# A helical minibinder against HypA

## The starting design

The starting design is a 75-residue helical minibinder that rests its first and third helices against the hydrogenase maturation factor HypA from a Thermoprotei archaeon.

Target: MHEWALAKSIVDTVLEVAKERSVKSVEEVIIVVGEISQIDLDILRLALKELSKGTIAERASFILREEEAVFKCNSCDKTWSFREVKNKLVSELGEDNPIHFVPDLVYALVRCPYCGSPDFELLRGRGVWIESIRGVK

Starting binder: DDEEFSRAIKELFDKYEELIKAVKEGSGKSEEEILEEFKDVFDELFKKVSEKFQKYLKSAYLDLKDFLEEVMENN

Structure prediction before any mutation:
Amino acid sequence: MHEWALAKSIVDTVLEVAKERSVKSVEEVIIVVGEISQIDLDILRLALKELSKGTIAERASFILREEEAVFKCNSCDKTWSFREVKNKLVSELGEDNPIHFVPDLVYALVRCPYCGSPDFELLRGRGVWIESIRGVK
Amino acid sequence: DDEEFSRAIKELFDKYEELIKAVKEGSGKSEEEILEEFKDVFDELFKKVSEKFQKYLKSAYLDLKDFLEEVMENN
């Protein structure tokens, strides 16, 4: 996922919501960023600042919060966190674990820690979304 | 310096939007011509911004180039 395109989409959405709700000035935008989203937060933060200039969101505080990745096994119905699996992978493969650099590899390298099934789904921690927008009407 | 970067970002996005419109309206330009126009603008802006901001400008260029290619592929 590309930080500048994402930031553009976020700012456009913030402005659309603000227009719909008659907000005159946006003060705070809380953005949740999934742990395995492959987003450079420093770039995203700079992009949000640059792309909001000249808009009613120019003065907004963009707060980025990281969300833990959580999976659900489709075979045994149990849930587990990426951090549980990540710790085991580091223990077995060392800190050069490629999942740290390319989180999408989780589906290739990881199995359900309870039953060994490769059939699992991500419940949360991959996406990026706007949690809240606050402003002055 | 910081204002040069902000201006460069604005100009880069303005050019991107111009090229997107040209693709959707059927300007007659080839994919190669469109990508070359975009690269030429990036190259000029890259020279104007300080080294501190060059990596950020390049990241924006690459992101927008990818989306421009996707639009051309689907159009």

On binder helix 1, F5, I9 and F13 pack against target W4. F5 also reaches target L46 and E50, F13 reaches L51, and S6 hydrogen-bonds to E50 and K53.

On helix 3, Y56 lies against target I43 and L46, S59 hydrogen-bonds to W4, and A60 packs on it. D63, D66 and F67 meet the target's N-terminal stretch, from H2 to A5.

All structures and outcomes here are computed, and none has been confirmed by experiment. Each mutant is made from, and compared with, the best design so far, called the reference.

## The contact helices and the surface beyond them

What S59Q produces is tighter predicted binding. The serine's hydrogen bond to target W4 gives way to a glutamine that only grazes W4 and I43. Binder Y56 also loses I43, and binder E17 comes near the like-charged target D12. These contacts do not explain the gain, but the mutant becomes the reference.

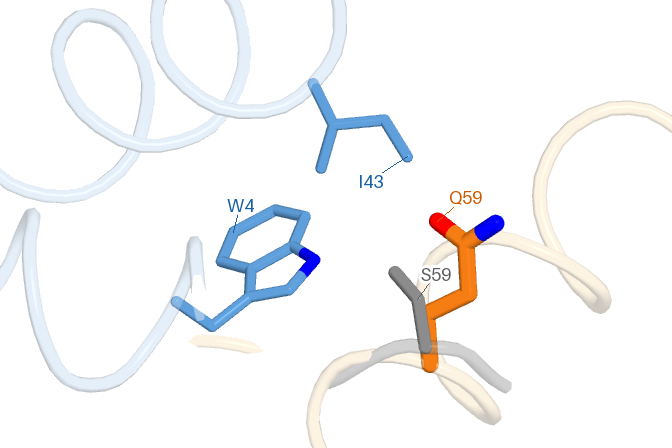
S59Q beside target W4 and I43, with the old side chain gray, the new one orange and target residues blue. These views use one predicted model apiece and draw its polar contacts as dashes; a bond that most other predictions lack is treated as absent in the text.

Introducing F13L/Q59W/F67E sharply decreases predicted affinity, leaving no reliable pose. In the reference, F13 packs on target W4, K8 and L51, and F67 on A5. The mutant shrinks the first ring, swaps the second for a charge and adds bulk beside W4, and any of these could be responsible.

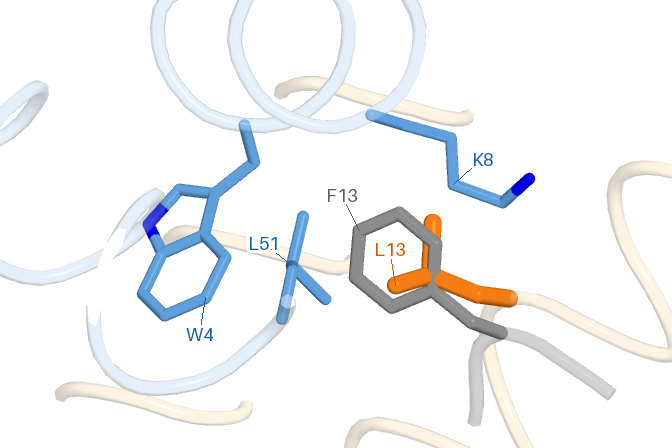
F13L with target W4, K8 and L51.

For E17D/K65V/E70S, the computed consequence is a gain in binding. Where E17 sat near target D12, the shorter aspartate forms a salt bridge with target K8, and binder Y16 now packs on that lysine too. Positions 65 and 70 make no lasting contact before or after. Trading repulsion for attraction is the likeliest explanation, though D17 is not tested alone. All three mutations join the reference.

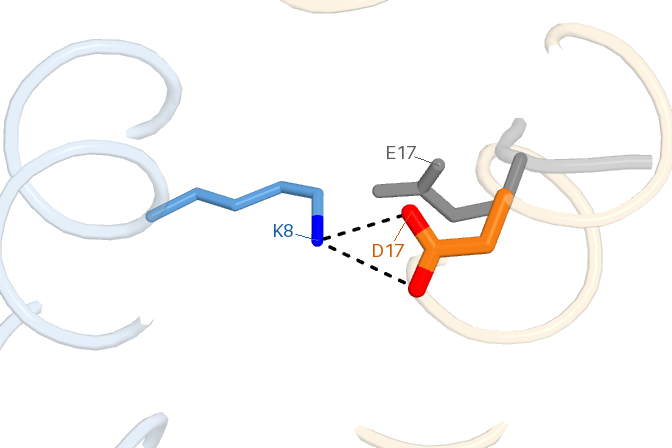
E17D with target K8.

D2E/D14G/F42Y seems not to matter for predicted binding. None of these positions holds a steady contact with the target in either form, and the reference stays as it is.

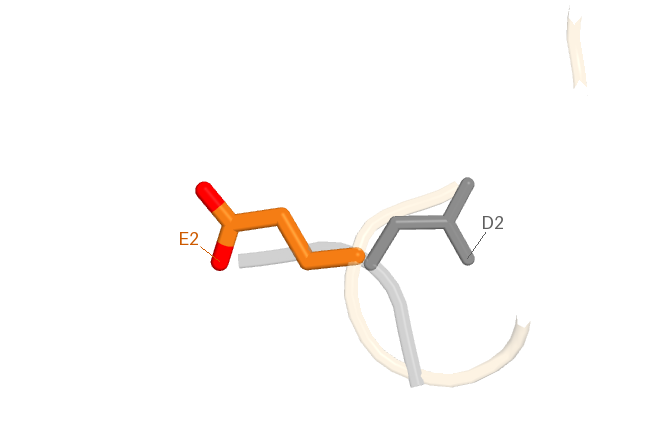
D2E, with no target residue close enough to draw.

## Helix 3 along the target's N-terminus and hydrophobic patch

A60R yields much weaker predicted binding, and the model cannot place the binder with confidence. Alanine's methyl group packs directly on target W4, so there is probably no room for a long, charged side chain.

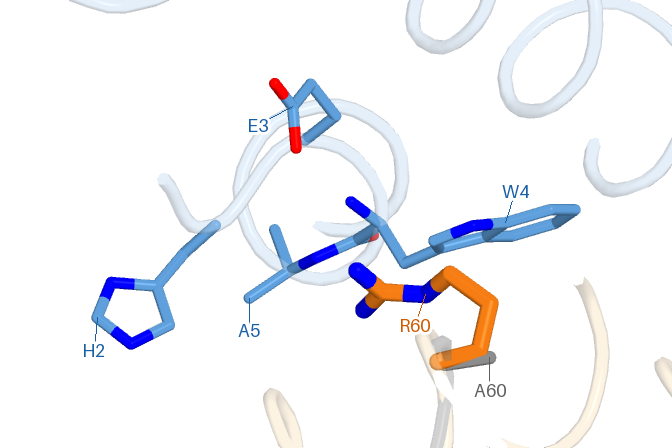
A60R laid onto the reference pose, with target H2, E3, W4 and A5.

Introducing F42Y/Q59E leaves predicted affinity about unchanged. Position 42, on helix 2, stays out of contact, and glutamate brushes target W4 and I43 just as glutamine does. This rim position appears to tolerate a negative charge, but neither mutation is kept.

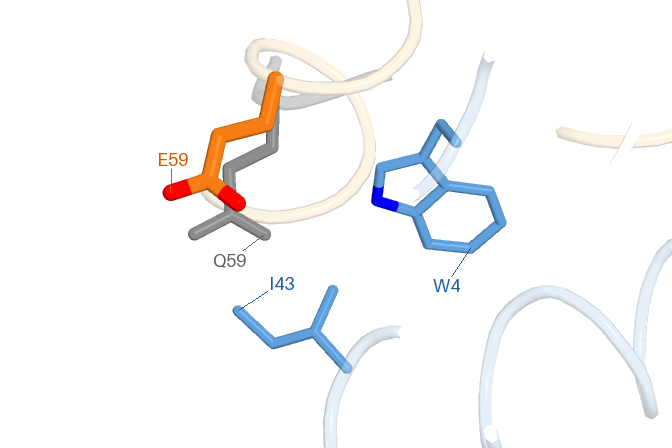
Q59E with target W4 and I43.

With Y56R, the computed result is a large loss of binding. Arginine still packs on target L46, as tyrosine does, so the contact itself survives. The likely cost is bringing a charged group to a hydrophobic patch.

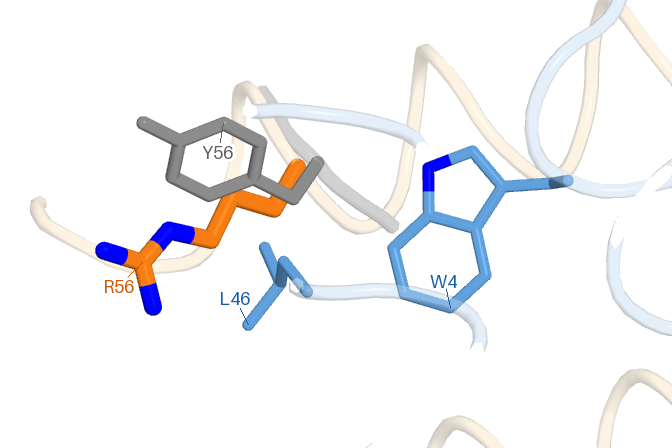
Y56R with target W4 and L46.

D1H/A60V/D66K seems to hurt binding badly in the model, which finds no convincing pose. D1 has no regular target contact, but A60 sits against target W4, and D66 both packs on and hydrogen-bonds to target H2. A branched valine may crowd the tryptophan, and lysine cannot accept a hydrogen bond as aspartate can. The effects cannot be separated here.

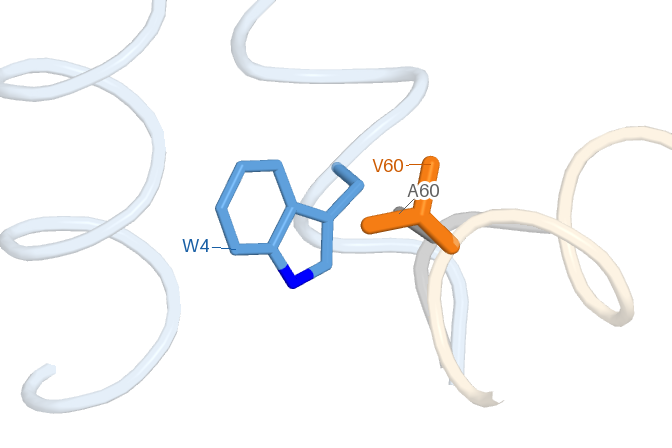
A60V with target W4.

What Y56W/A60M produces is far weaker predicted binding, again without a dependable pose. The mutant enlarges both the side chain on target L46 and the one on target W4. Every mutant with a larger residue at 60 has fared this way, which suggests crowding there and leaves W56 itself unjudged.

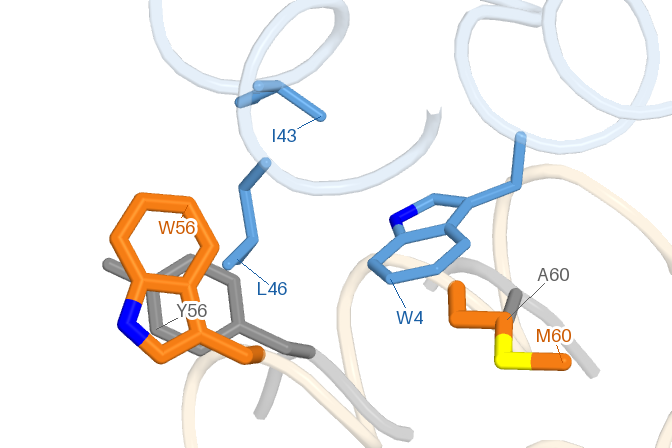
Y56W/A60M with target W4, I43 and L46.

Introducing D1S/Q59S decreases predicted affinity. Position 1 stays out of contact, while the returning serine restores its hydrogen bond to target W4. Binder F5 picks up target L46, and binder F67 loses target H2. Together with S59Q, this indicates that the model prefers glutamine to serine at 59 despite the hydrogen bond, so Q59 stays.

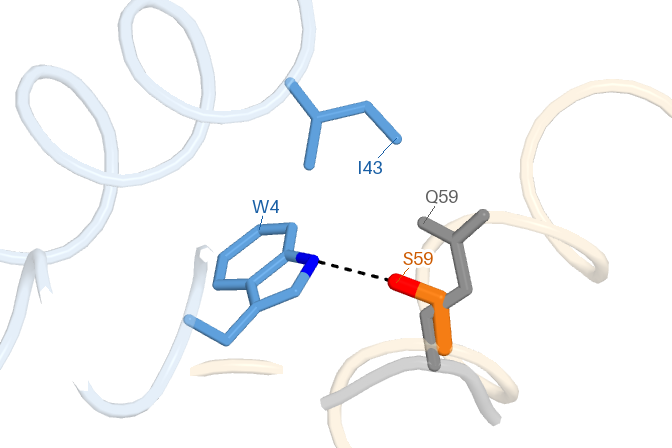
Q59S with target W4 and I43.

For D63M, the outcome is a large predicted loss, with no trustworthy pose. The aspartate packs on target H2 and W4 and hydrogen-bonds to the backbone of E3 and W4, although it lies near E3's negative charge. Backbone NH groups at the start of a helix lack partners, and a carboxylate suits them well. Methionine removes the repulsion but cannot take over this capping role, which probably matters much more.

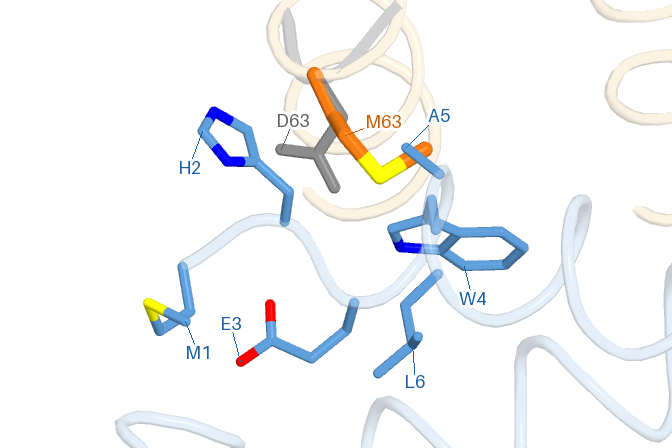
D63M laid onto the reference pose, with target residues M1 through L6.

Y56L seems to make little difference to modelled binding. Leucine packs on target L46 in the tyrosine's place. Set beside Y56R, this suggests that the position needs hydrophobic character but not an aromatic ring. The reference keeps Y56.

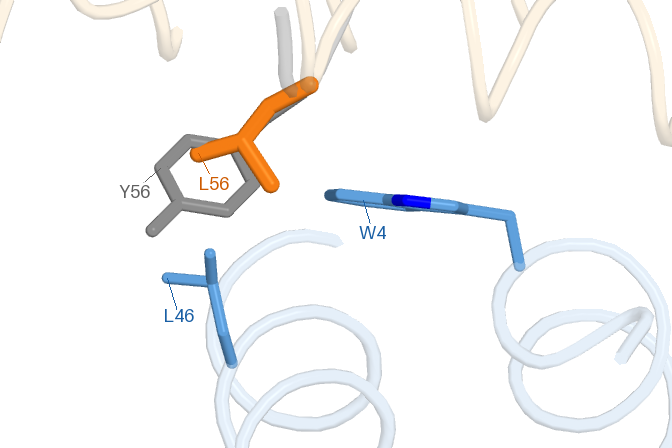
Y56L with target W4 and L46.

## Helix 1, the end of helix 3 and a loop

F13M/D17N gives much weaker predicted binding. Methionine keeps the phenylalanine's contacts with target K8 and L51 but no longer reaches W4. Neutral asparagine replaces the salt bridge to K8 with a glancing contact, and binder Y16 loses K8 as well. Aromatic packing and charge pairing go together, so neither can take the blame alone.

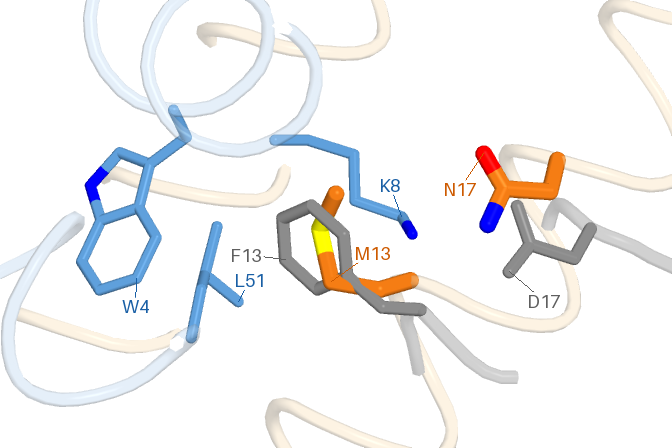
F13M/D17N with target W4, K8 and L51.

Introducing E51K/F67V increases predicted affinity. Binder position 51 has no steady contact as either residue. F67 packs on target H2 and A5, whereas the smaller valine only skims A5. Less bulk may let the target's N-terminus settle more comfortably, or the charge reversal may act indirectly; the contacts do not decide it. Both mutations enter the reference.

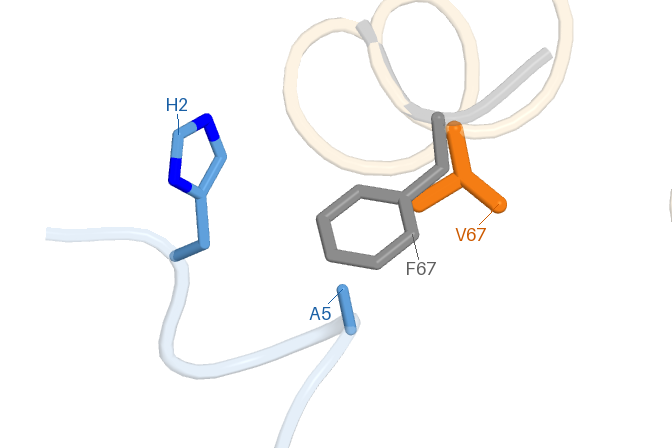
F67V with target H2 and A5.

For S27G, the prediction is essentially no difference in binding. This loop position makes no sustained contact with the target as serine or glycine, and the mutation is not carried forward.

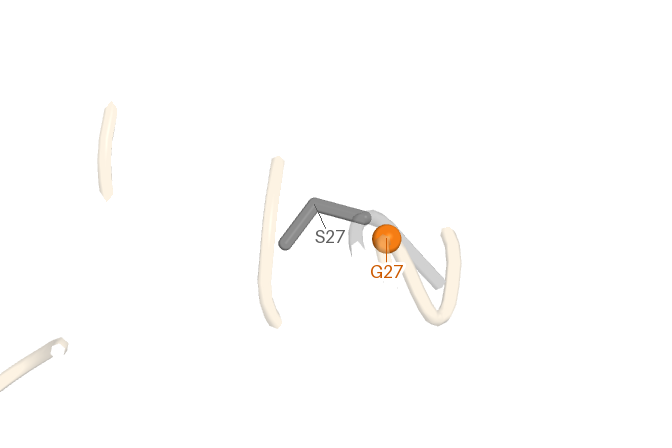
S27G, with no target residue near enough to show.

S6N seems to hurt binding as modelled. Serine hydrogen-bonds to both target E50 and K53, while asparagine bonds to and packs on K53 but loses E50. A small hydroxyl, able to donate and accept, appears better suited to bridging this oppositely charged pair.

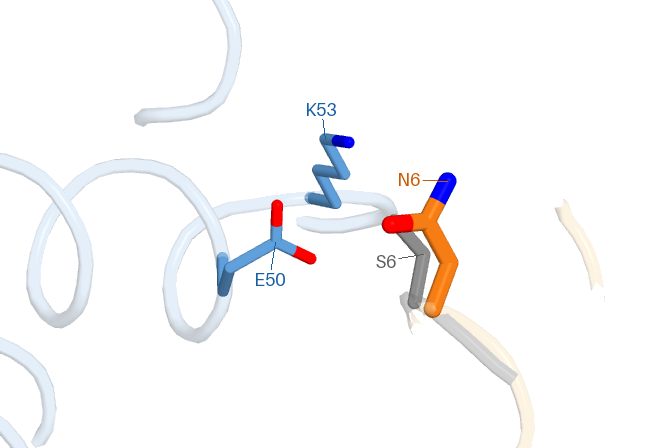
S6N with target E50 and K53.

What S6K produces is far weaker predicted binding. Both of the serine's hydrogen bonds disappear, and the lysine lies against target K53 without pairing with E50. Repulsion on top of the lost bonds would explain why it fares worse than asparagine. The reference keeps S6.

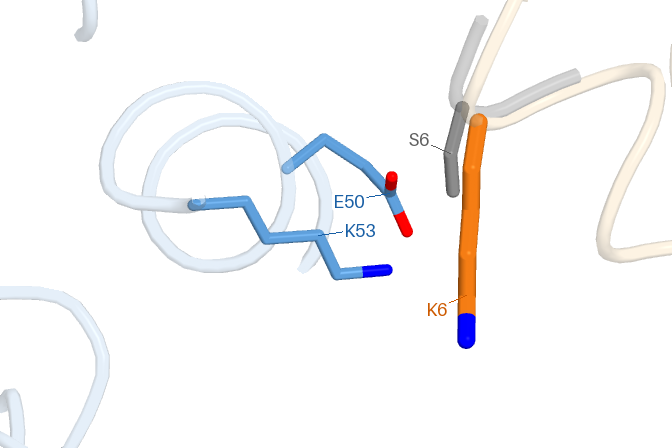
S6K with target E50 and K53.

## The whole interface

The best design is the reference established by E51K/F67V, which carries E17D/E51K/S59Q/K65V/F67V/E70S relative to the start. Its interface is modelled with confidence, and its predicted binding is far better than the starting design's.

Final binder: DDEEFSRAIKELFDKYDELIKAVKEGSGKSEEEILEEFKDVFDELFKKVSKKFQKYLKQAYLDLVDVLESVMENN

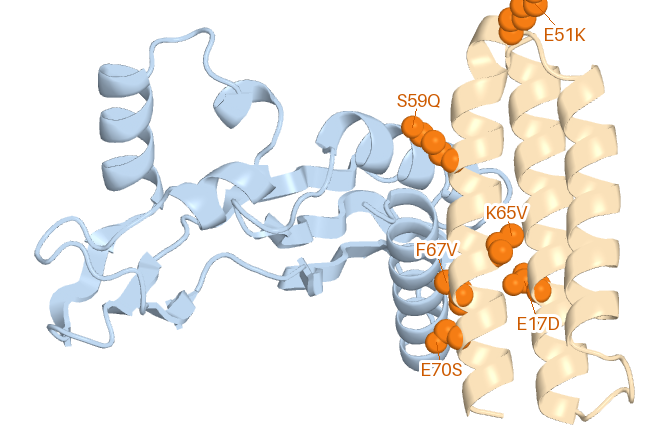
The final complex, with the target pale blue, the binder pale orange and the side chains that differ from the start as orange spheres.

The predictions favor a binder that encloses target W4 with hydrophobic side chains at 5, 9 and 13 and a small alanine at 60. F5 and I9 are never varied, and the case for phenylalanine at 13 rests on combined mutants. Position 56 suits tyrosine or leucine against target L46.

Around this core, the model favors aspartate at 63 to cap the backbone of target E3 and W4, and serine at 6 to bridge target E50 and K53. The best design also pairs D17 with target K8, supported by Y16, and D66 with target H2, though neither aspartate is tested alone. At the rim, glutamine or glutamate serves at 59, and valine is enough at 67.

The changes the predictions argue against are added bulk at 60, a positive charge at 6 or 56, and loss of the carboxylate at 63.